The binder covers a mostly helical surface of a winged helix-turn-helix domain-containing protein from Enterobacteriaceae. Leucine, isoleucine and aromatic side chains share this surface with glutamates and lysines, and loops add tyrosines and an aspartate.

Target sequence: MAFPSYKEIEIPLLLEIYNRGGEVSSSSCYKPLGKIFGLTHTEMTILLPDDTNRPQWNNMVQWARKKLVDYKYLHNAKESGLGIWKLTPDGIKKAESLSTRLNIDYPDDVPETFESPRII

The binder is a nanobody (VHH) of 125 residues, which starts as: QVQLVESGGGVVQPGRSLRLSCAASGSIGLIVSMGWYRQAPGKQRELVASIIVFVEEINYADSVKGRFTISRDNSKNTMYLQMNSLKPEDTAVYYCYANIERLTRSGQFHPHDYWGQGTQVTVSS

Predicted starting complex, target first:
């Protein structure tokens, strides 16, 4: 499994919420964010090895969200409502700063091949 | 493609100081974290110091706290490790490390770990 760590998810999660207007439902983040990391549908449906029937991907995103709340870039559930992830003013400023840096540091080195490799 | 190049290693007497440098070059995306690891002969590679860049959080191994200082040059993609009061047990190969998210044209983030070649630090009486 090549899931990103929750530390690697923090910035893309912040930017995903920012790019969607600064407020989203929590359930609306998992699939778009997984696509941002190149996860397949199958990978995003892998469950935690406990008895909770929770996708491992969703759990990792929730840990990244918790860190963003700790950093004061997202409102906690009391402030924004259960299941609502909303940027604070500091979160908006951080996302704007990072978006500017991405335009400067934008790499174009992931190959896009016309043919998919086949294993015979 | 990111390359990390260390410099500043050498042989010194106990109690002396060294300053390691790590220059990052290439197609650098978003740096998630940077740090220094070391590996003594016959031992596992261990974390010495790290910076989580997003929030500027610095962590040190207990064995180096108060003696080593990690820093970054704000104007360059360069990280430093100031090593004071060196002890024989600090003898190791020191590796620069970076965890970097590369952004593709399709808008995907691809996180990667990058390691330098290592620089030898020897502290001998």
């Amino acid at each position: 499994m090549a899931f990103p760590s929750y530390k690697e998810i923090e910035i893309p999660l912040l930017l995903e919420i920012y790019n969607r207007g600064g407020e989203v439902s929590s359930s609306s983040c998992y699939k778009p964010l997984g696509k941002i990391f190149g996860l397949t549908h199958t990978e995003m449906t892998i469950l935690l090895p406990d008895d909770t029937n929770r996708p491992q991907w969703n759990n990792m995103v929730q840990w990244a969200r918790k860190k963003l709340v700790d950093y004061k870039y997202l409102h906690n559930a009391k402030e924004s409502g259960l299941g609502i992830w909303k940027l604070t003013p500091d979160g908006i400023k951080k996302a704007e700063s990072l978006s500017t840096r991405l335009n400067i540091d934008y790499p174009d080195d992931v190959p896009e091949t016309f043919e998919s490799p086949r294993i015979i | 493609q990111v390359q990390l190049v260390e410099s500043g290693g050498g042989v010194v007497q106990p109690g002396r100081s060294l300053r390691l440098s790590c220059a990052a070059s290439g197609s650098i995306g978003l740096i998630v974290s940077m740090g220094w690891y070391r590996q003594a002969p016959g031992k596992q590679r261990e974390l010495v110091a790290s910076i989580i860049v997003f929030v500027e959080e610095i962590n040190y191994a207990d064995s180096v706290k108060g003696r080593f200082t990690i820093s970054r040059d704000n104007s360059k993609n360069t990280m430093y490790l100031q090593m004071n009061s060196l002890k024989p047990e600090d003898t190791a190969v020191y590796y620069c490390y970076a965890n970097i998210e590369r952004l593709t044209r399709s808008g995907q983030f691809h996180p990667h770990d990058y390691w330098g070649q290592g620089t030898q630090v020897t502290v001998s009486s």

Numbering is sequential along each chain and follows no antibody scheme. All structures, and the direction of every change in binding, come from computation and have not been checked by experiment. Each candidate is made from, and compared with, the best binder so far, called the working design. Substitutions are always in the binder.

## Candidate 1: positions 54 and 103

With F54->L + L103->R, predicted binding is stronger. In CDR2, the smaller leucine keeps target I11, Y71, Y73 and K94, but gives up E10, L14, L68, L98 and a backbone hydrogen bond to K94. In CDR3, arginine only grazes target L102 and Y106, where leucine packed. These losses do not explain the gain. Both substitutions enter the working design.

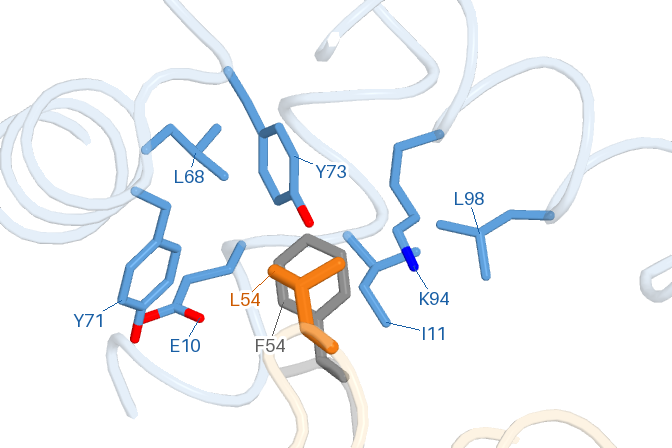
F54->L, with the old side chain in gray, the new one in orange, and target residues including I11, Y71, Y73 and K94 in blue. The close-ups each come from a single predicted structure, whose polar contacts are dashed; some don't hold up in repeat predictions, and the text doesn't count them.

## Candidate 2: position 110

H110->R leaves predicted binding essentially unchanged. This CDR3 histidine brushes target Y106, whereas arginine hydrogen-bonds to the backbone of target F37. Binder E57 also gains a salt bridge to target K67. The new contacts bring no net advantage, and H110 stays.

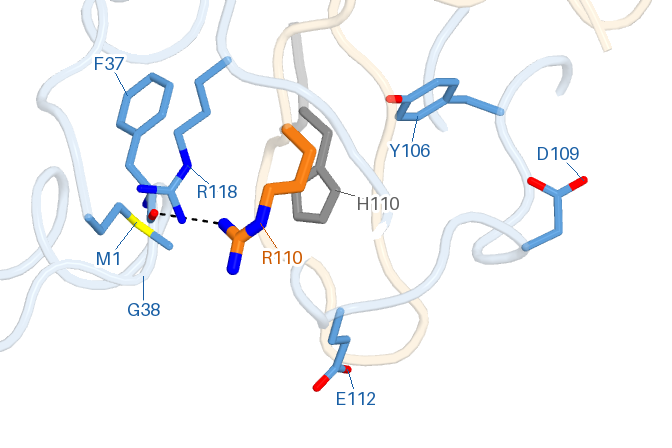
H110->R, shown with target F37, G38, Y106 and D109.

## Candidate 3: positions 107 and 111

The G107->V + P111->R candidate is predicted to bind far more weakly and is dropped. In the working CDR3, glycine lightly touches target I36 and proline rests against target E8 and F37. The new complex cannot be modelled reliably. Glycine and proline both have unusual backbone preferences, so replacing them may reshape the loop.

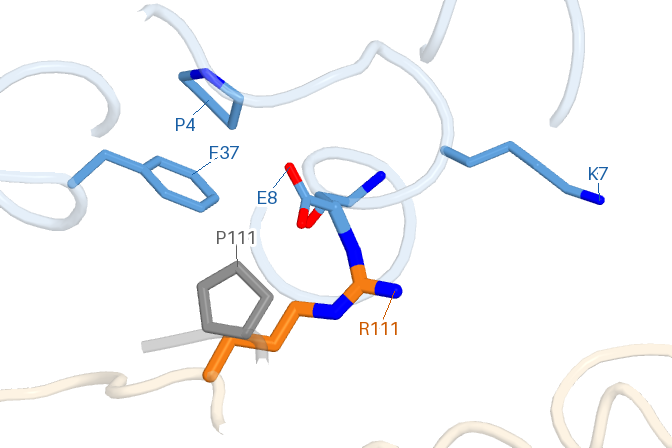
P111->R beside target P4, K7, E8 and F37.

## Candidate 4: positions 104 and 111

Predicted binding is weaker with T104->R + P111->K, and neither is kept. The CDR3 threonine lies against target Y106 and D108 and hydrogen-bonds to D108, while the proline meets target E8 and F37. Positive charges might seem suited to these acidic neighbours, but the candidate's placement is too uncertain to show any pairing.

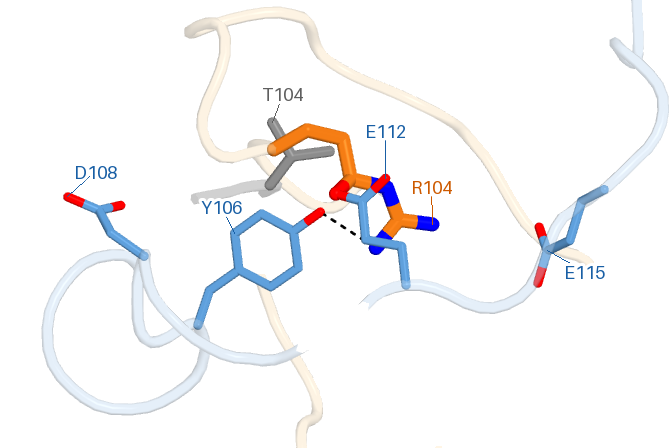
T104->R with target Y106, D108, E112 and E115.

## Candidate 5: positions 101 and 111

E101->D + P111->I makes predicted binding much weaker, so the working design stands. Aspartate shortens a CDR3 side chain that reaches target P12, and isoleucine puts a branched group where proline meets target E8 and F37. No dependable structure emerges, and either substitution could be responsible.

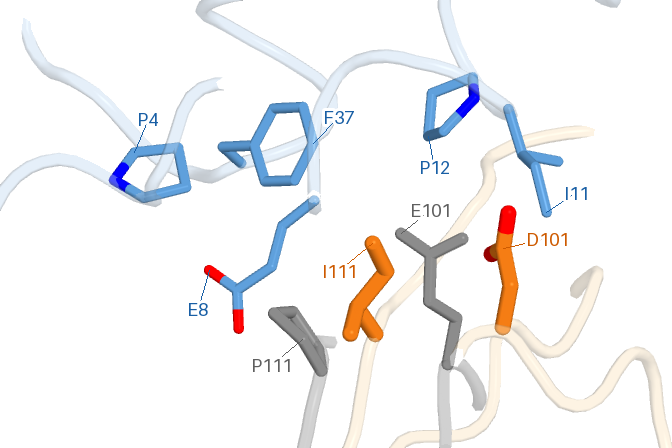
E101->D + P111->I near target E8, I11, P12 and F37.

## Candidate 6: positions 111 and 112

With P111->A + H112->N in CDR3, the nanobody is predicted to bind more tightly. Alanine keeps target E8 but releases F37, and position 112 trades a glancing contact with target Y106 for one with target P111. Binder L54 gains target E10 and L68, and binder D113 no longer sits close to target E8. Relief of that charge repulsion may help. Both substitutions are carried forward.

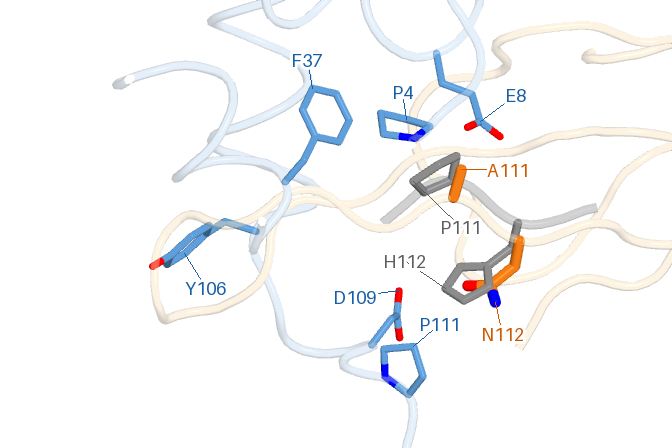
P111->A + H112->N with target E8, F37, Y106 and P111.

## Candidate 7: positions 28 and 30

I28->L + L30->R gives far weaker predicted binding and is set aside. In CDR1, I28 only skims target R101, but L30 nestles among target I11, L98, R101 and L102. Arginine would bring a positive charge into a largely nonpolar patch beside another arginine. That is a plausible cause, though the paired substitutions and an unreliable model leave it unproven.

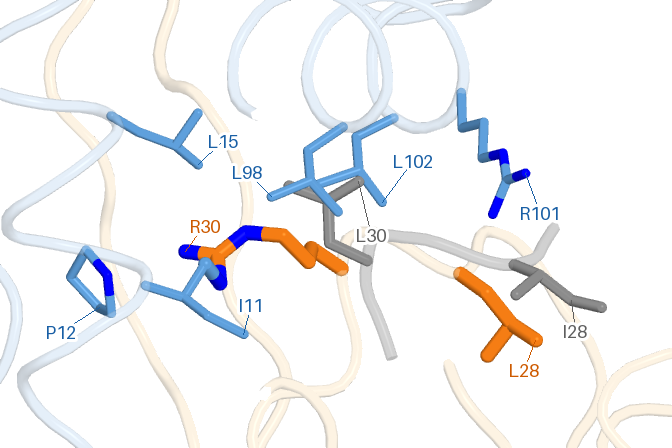
I28->L + L30->R facing target I11, L98, R101 and L102.

## Candidate 8: position 102

After R102->N, the binder is predicted to bind more weakly. The CDR3 arginine has no consistent target partner, whereas asparagine lies against target Y106. The nanobody also shifts, and binder S33 gains a hydrogen bond to target K7. These contacts do not account for the loss. R102 is retained.

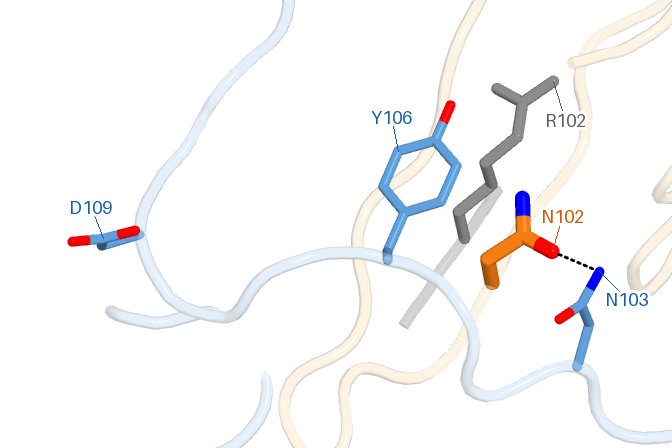
R102->N alongside target N103, Y106 and D109.

## Candidate 9: position 103

Predicted binding is far weaker with R103->L, which restores the starting CDR3 residue. Arginine makes only marginal contact with target L102 and Y106, yet with leucine the nanobody has no well-defined placement. This single substitution shows that R103 matters to the prediction in this background, without showing why. Arginine stays.

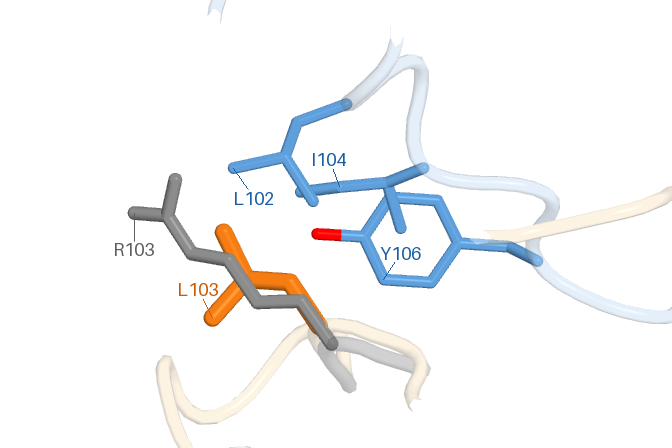
R103->L with target L102, I104 and Y106.

## Candidate 10: positions 55 and 103

V55->T + R103->L weakens predicted binding and is not adopted. In CDR2, valine contacts target E10, K67 and Y71, while the more polar threonine keeps only Y71. Leucine, like arginine, just brushes target L102 and Y106. The binder moves, and its L54 loses target L68. Since R103->L is costly alone, the loss cannot be assigned to threonine.

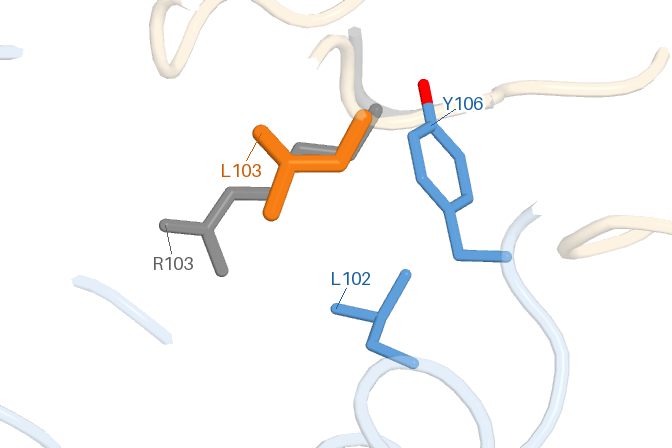
R103->L next to target L102 and Y106.

## Candidate 11: position 103

The R103->I candidate is predicted to bind much more weakly. Isoleucine replaces arginine's faint contacts with packing against target L102 and a backbone hydrogen bond to target Y106. Closer contact again fails to track the outcome. Arginine, which stays, may instead contribute through longer-range electrostatics or the shape of CDR3.

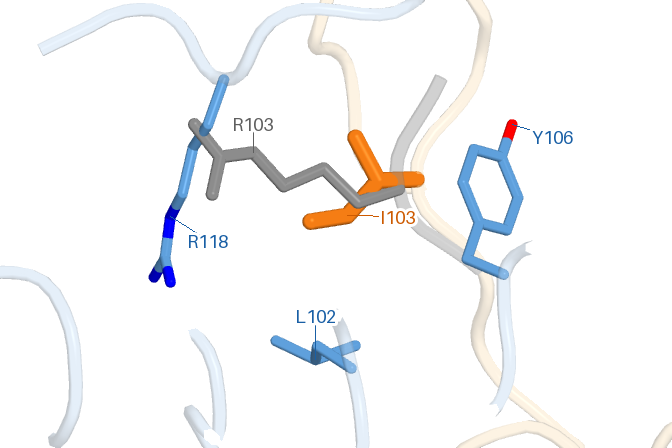
R103->I with target L102, Y106 and R118.

## Candidate 12: positions 55 and 111

For V55->N + A111->S, predicted binding is weaker. Serine adds a hydrogen bond to target E8, which alanine only packs against. Asparagine, however, holds target Y71 while losing E10 and K67. Binder L54 also loses target E10 and L68, and binder F109 loses target F37. The lost packing may outweigh the new bond, and neither substitution is kept.

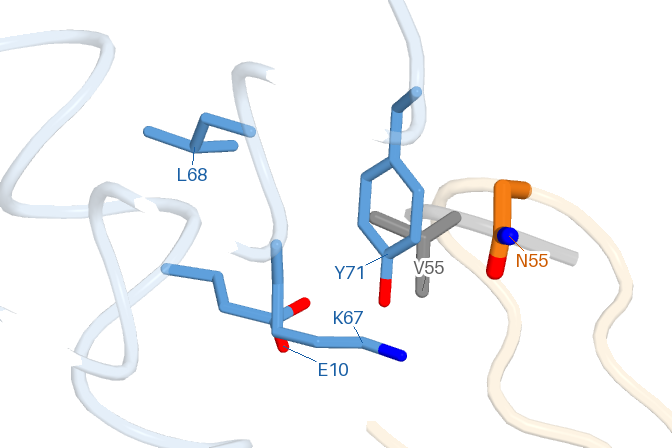
V55->N among target E10, K67, L68 and Y71.

## Candidate 13: position 101

E101->L strengthens predicted binding. The CDR3 glutamate lies against target E8 and P12, and leucine keeps only P12. This probably removes repulsion between two acids while giving the proline ring a nonpolar partner. The nanobody resettles: its S33 hydrogen-bonds to target E8, and its V32 takes over target I11 from binder L30. L101 joins the working design.

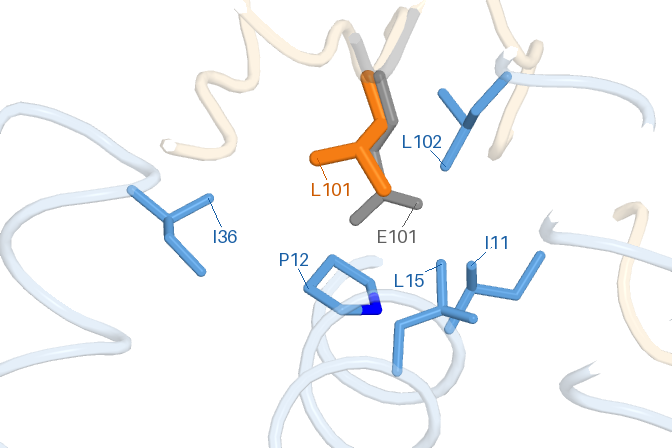
E101->L near target I11, P12, L15 and I36, with the old binder superimposed on the new pose.

## Candidate 14: positions 101 and 103

With L101->E + R103->M, the nanobody is predicted to bind more weakly. Glutamate returns beside target E8, the binder shifts, and its S33 loses the hydrogen bond to that residue. Methionine settles against target Y106, which arginine only grazed. Renewed repulsion and the loss of arginine may both contribute. The working design is unchanged.

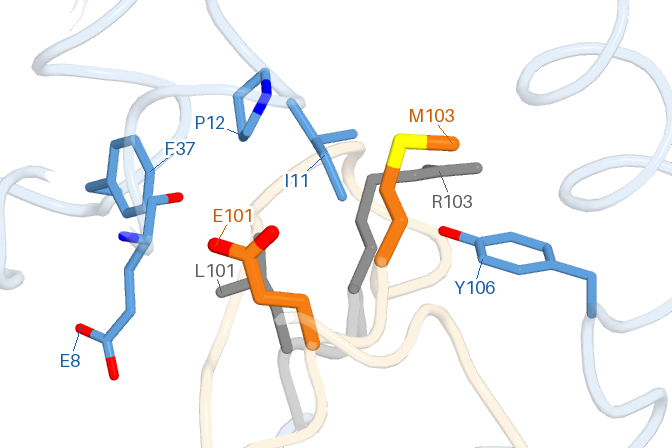
L101->E + R103->M near target E8, P12 and Y106, with the old binder overlaid on the new pose.

## Candidate 15: position 109

The F109->M candidate is predicted to bind more tightly. In CDR3, phenylalanine contacts target L15, N19, I36 and L102, while methionine retains just L15 and I36. A flexible nonpolar chain may fit there more comfortably than a rigid ring, although the contacts alone do not establish this. M109 is kept.

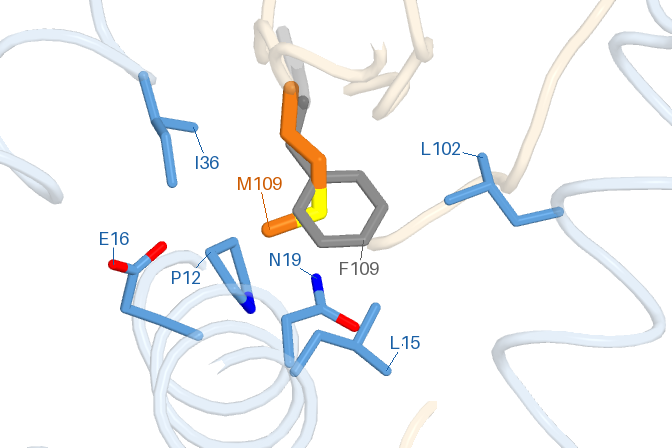
F109->M with target L15, N19, I36 and L102.

## What the target asks of a binder

Candidate 15 is the best design overall. It carries F54->L + E101->L + L103->R + F109->M + P111->A + H112->N, its interface is modelled with confidence, and its predicted binding is far stronger than that of the starting nanobody.

Final sequence: QVQLVESGGGVVQPGRSLRLSCAASGSIGLIVSMGWYRQAPGKQRELVASIIVLVEEINYADSVKGRFTISRDNSKNTMYLQMNSLKPEDTAVYYCYANILRRTRSGQMHANDYWGQGTQVTVSS

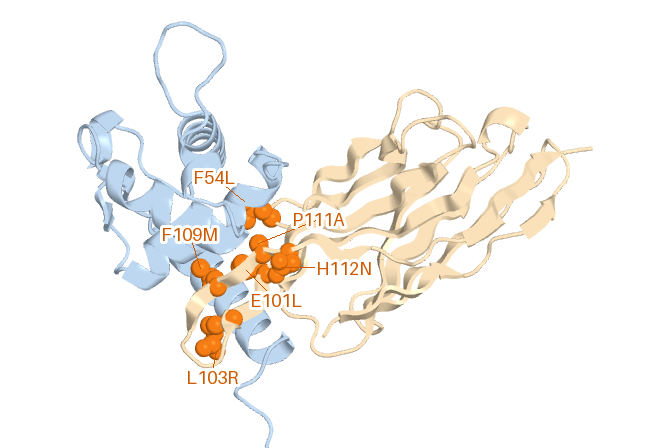
The final complex, with the target in pale blue, the binder in pale orange and side chains that differ from the start as orange spheres.

The predictions favor moderately sized nonpolar side chains over the target's hydrophobic surface. Binder L30 covers target L98, R101 and L102, and binder L54 and V55 gather around target Y71. Binder L101 meets target P12, and binder M109 meets target L15 and I36. Single substitutions support the choices at 101 and 109, while the evidence at 30, 54 and 55 comes from pairs.

Around target E8, the predictions favor neutral neighbours, with binder S33 and Y97 supplying hydrogen bonds in the final model. Salt bridges join binder E57 to target K7 and binder R105 to target D109, though no candidate varies these residues. Arginine is preferred over the alternatives tried at binder 102 and 103, despite sparse contacts at the time of testing. In the final complex, the former rests on target Y106, and the latter lies against target L102 and hydrogen-bonds to target N103. Alanine, introduced together with N112, suits binder position 111, where its backbone ends up hydrogen-bonded to that of target I36.

In the binder, the predictions argue against glutamate at 101, asparagine at 102, and leucine or isoleucine at 103. With less certainty, because these were tried only in pairs, they also discourage a positive charge at 30, a polar side chain at 55 and a bulky one at 111.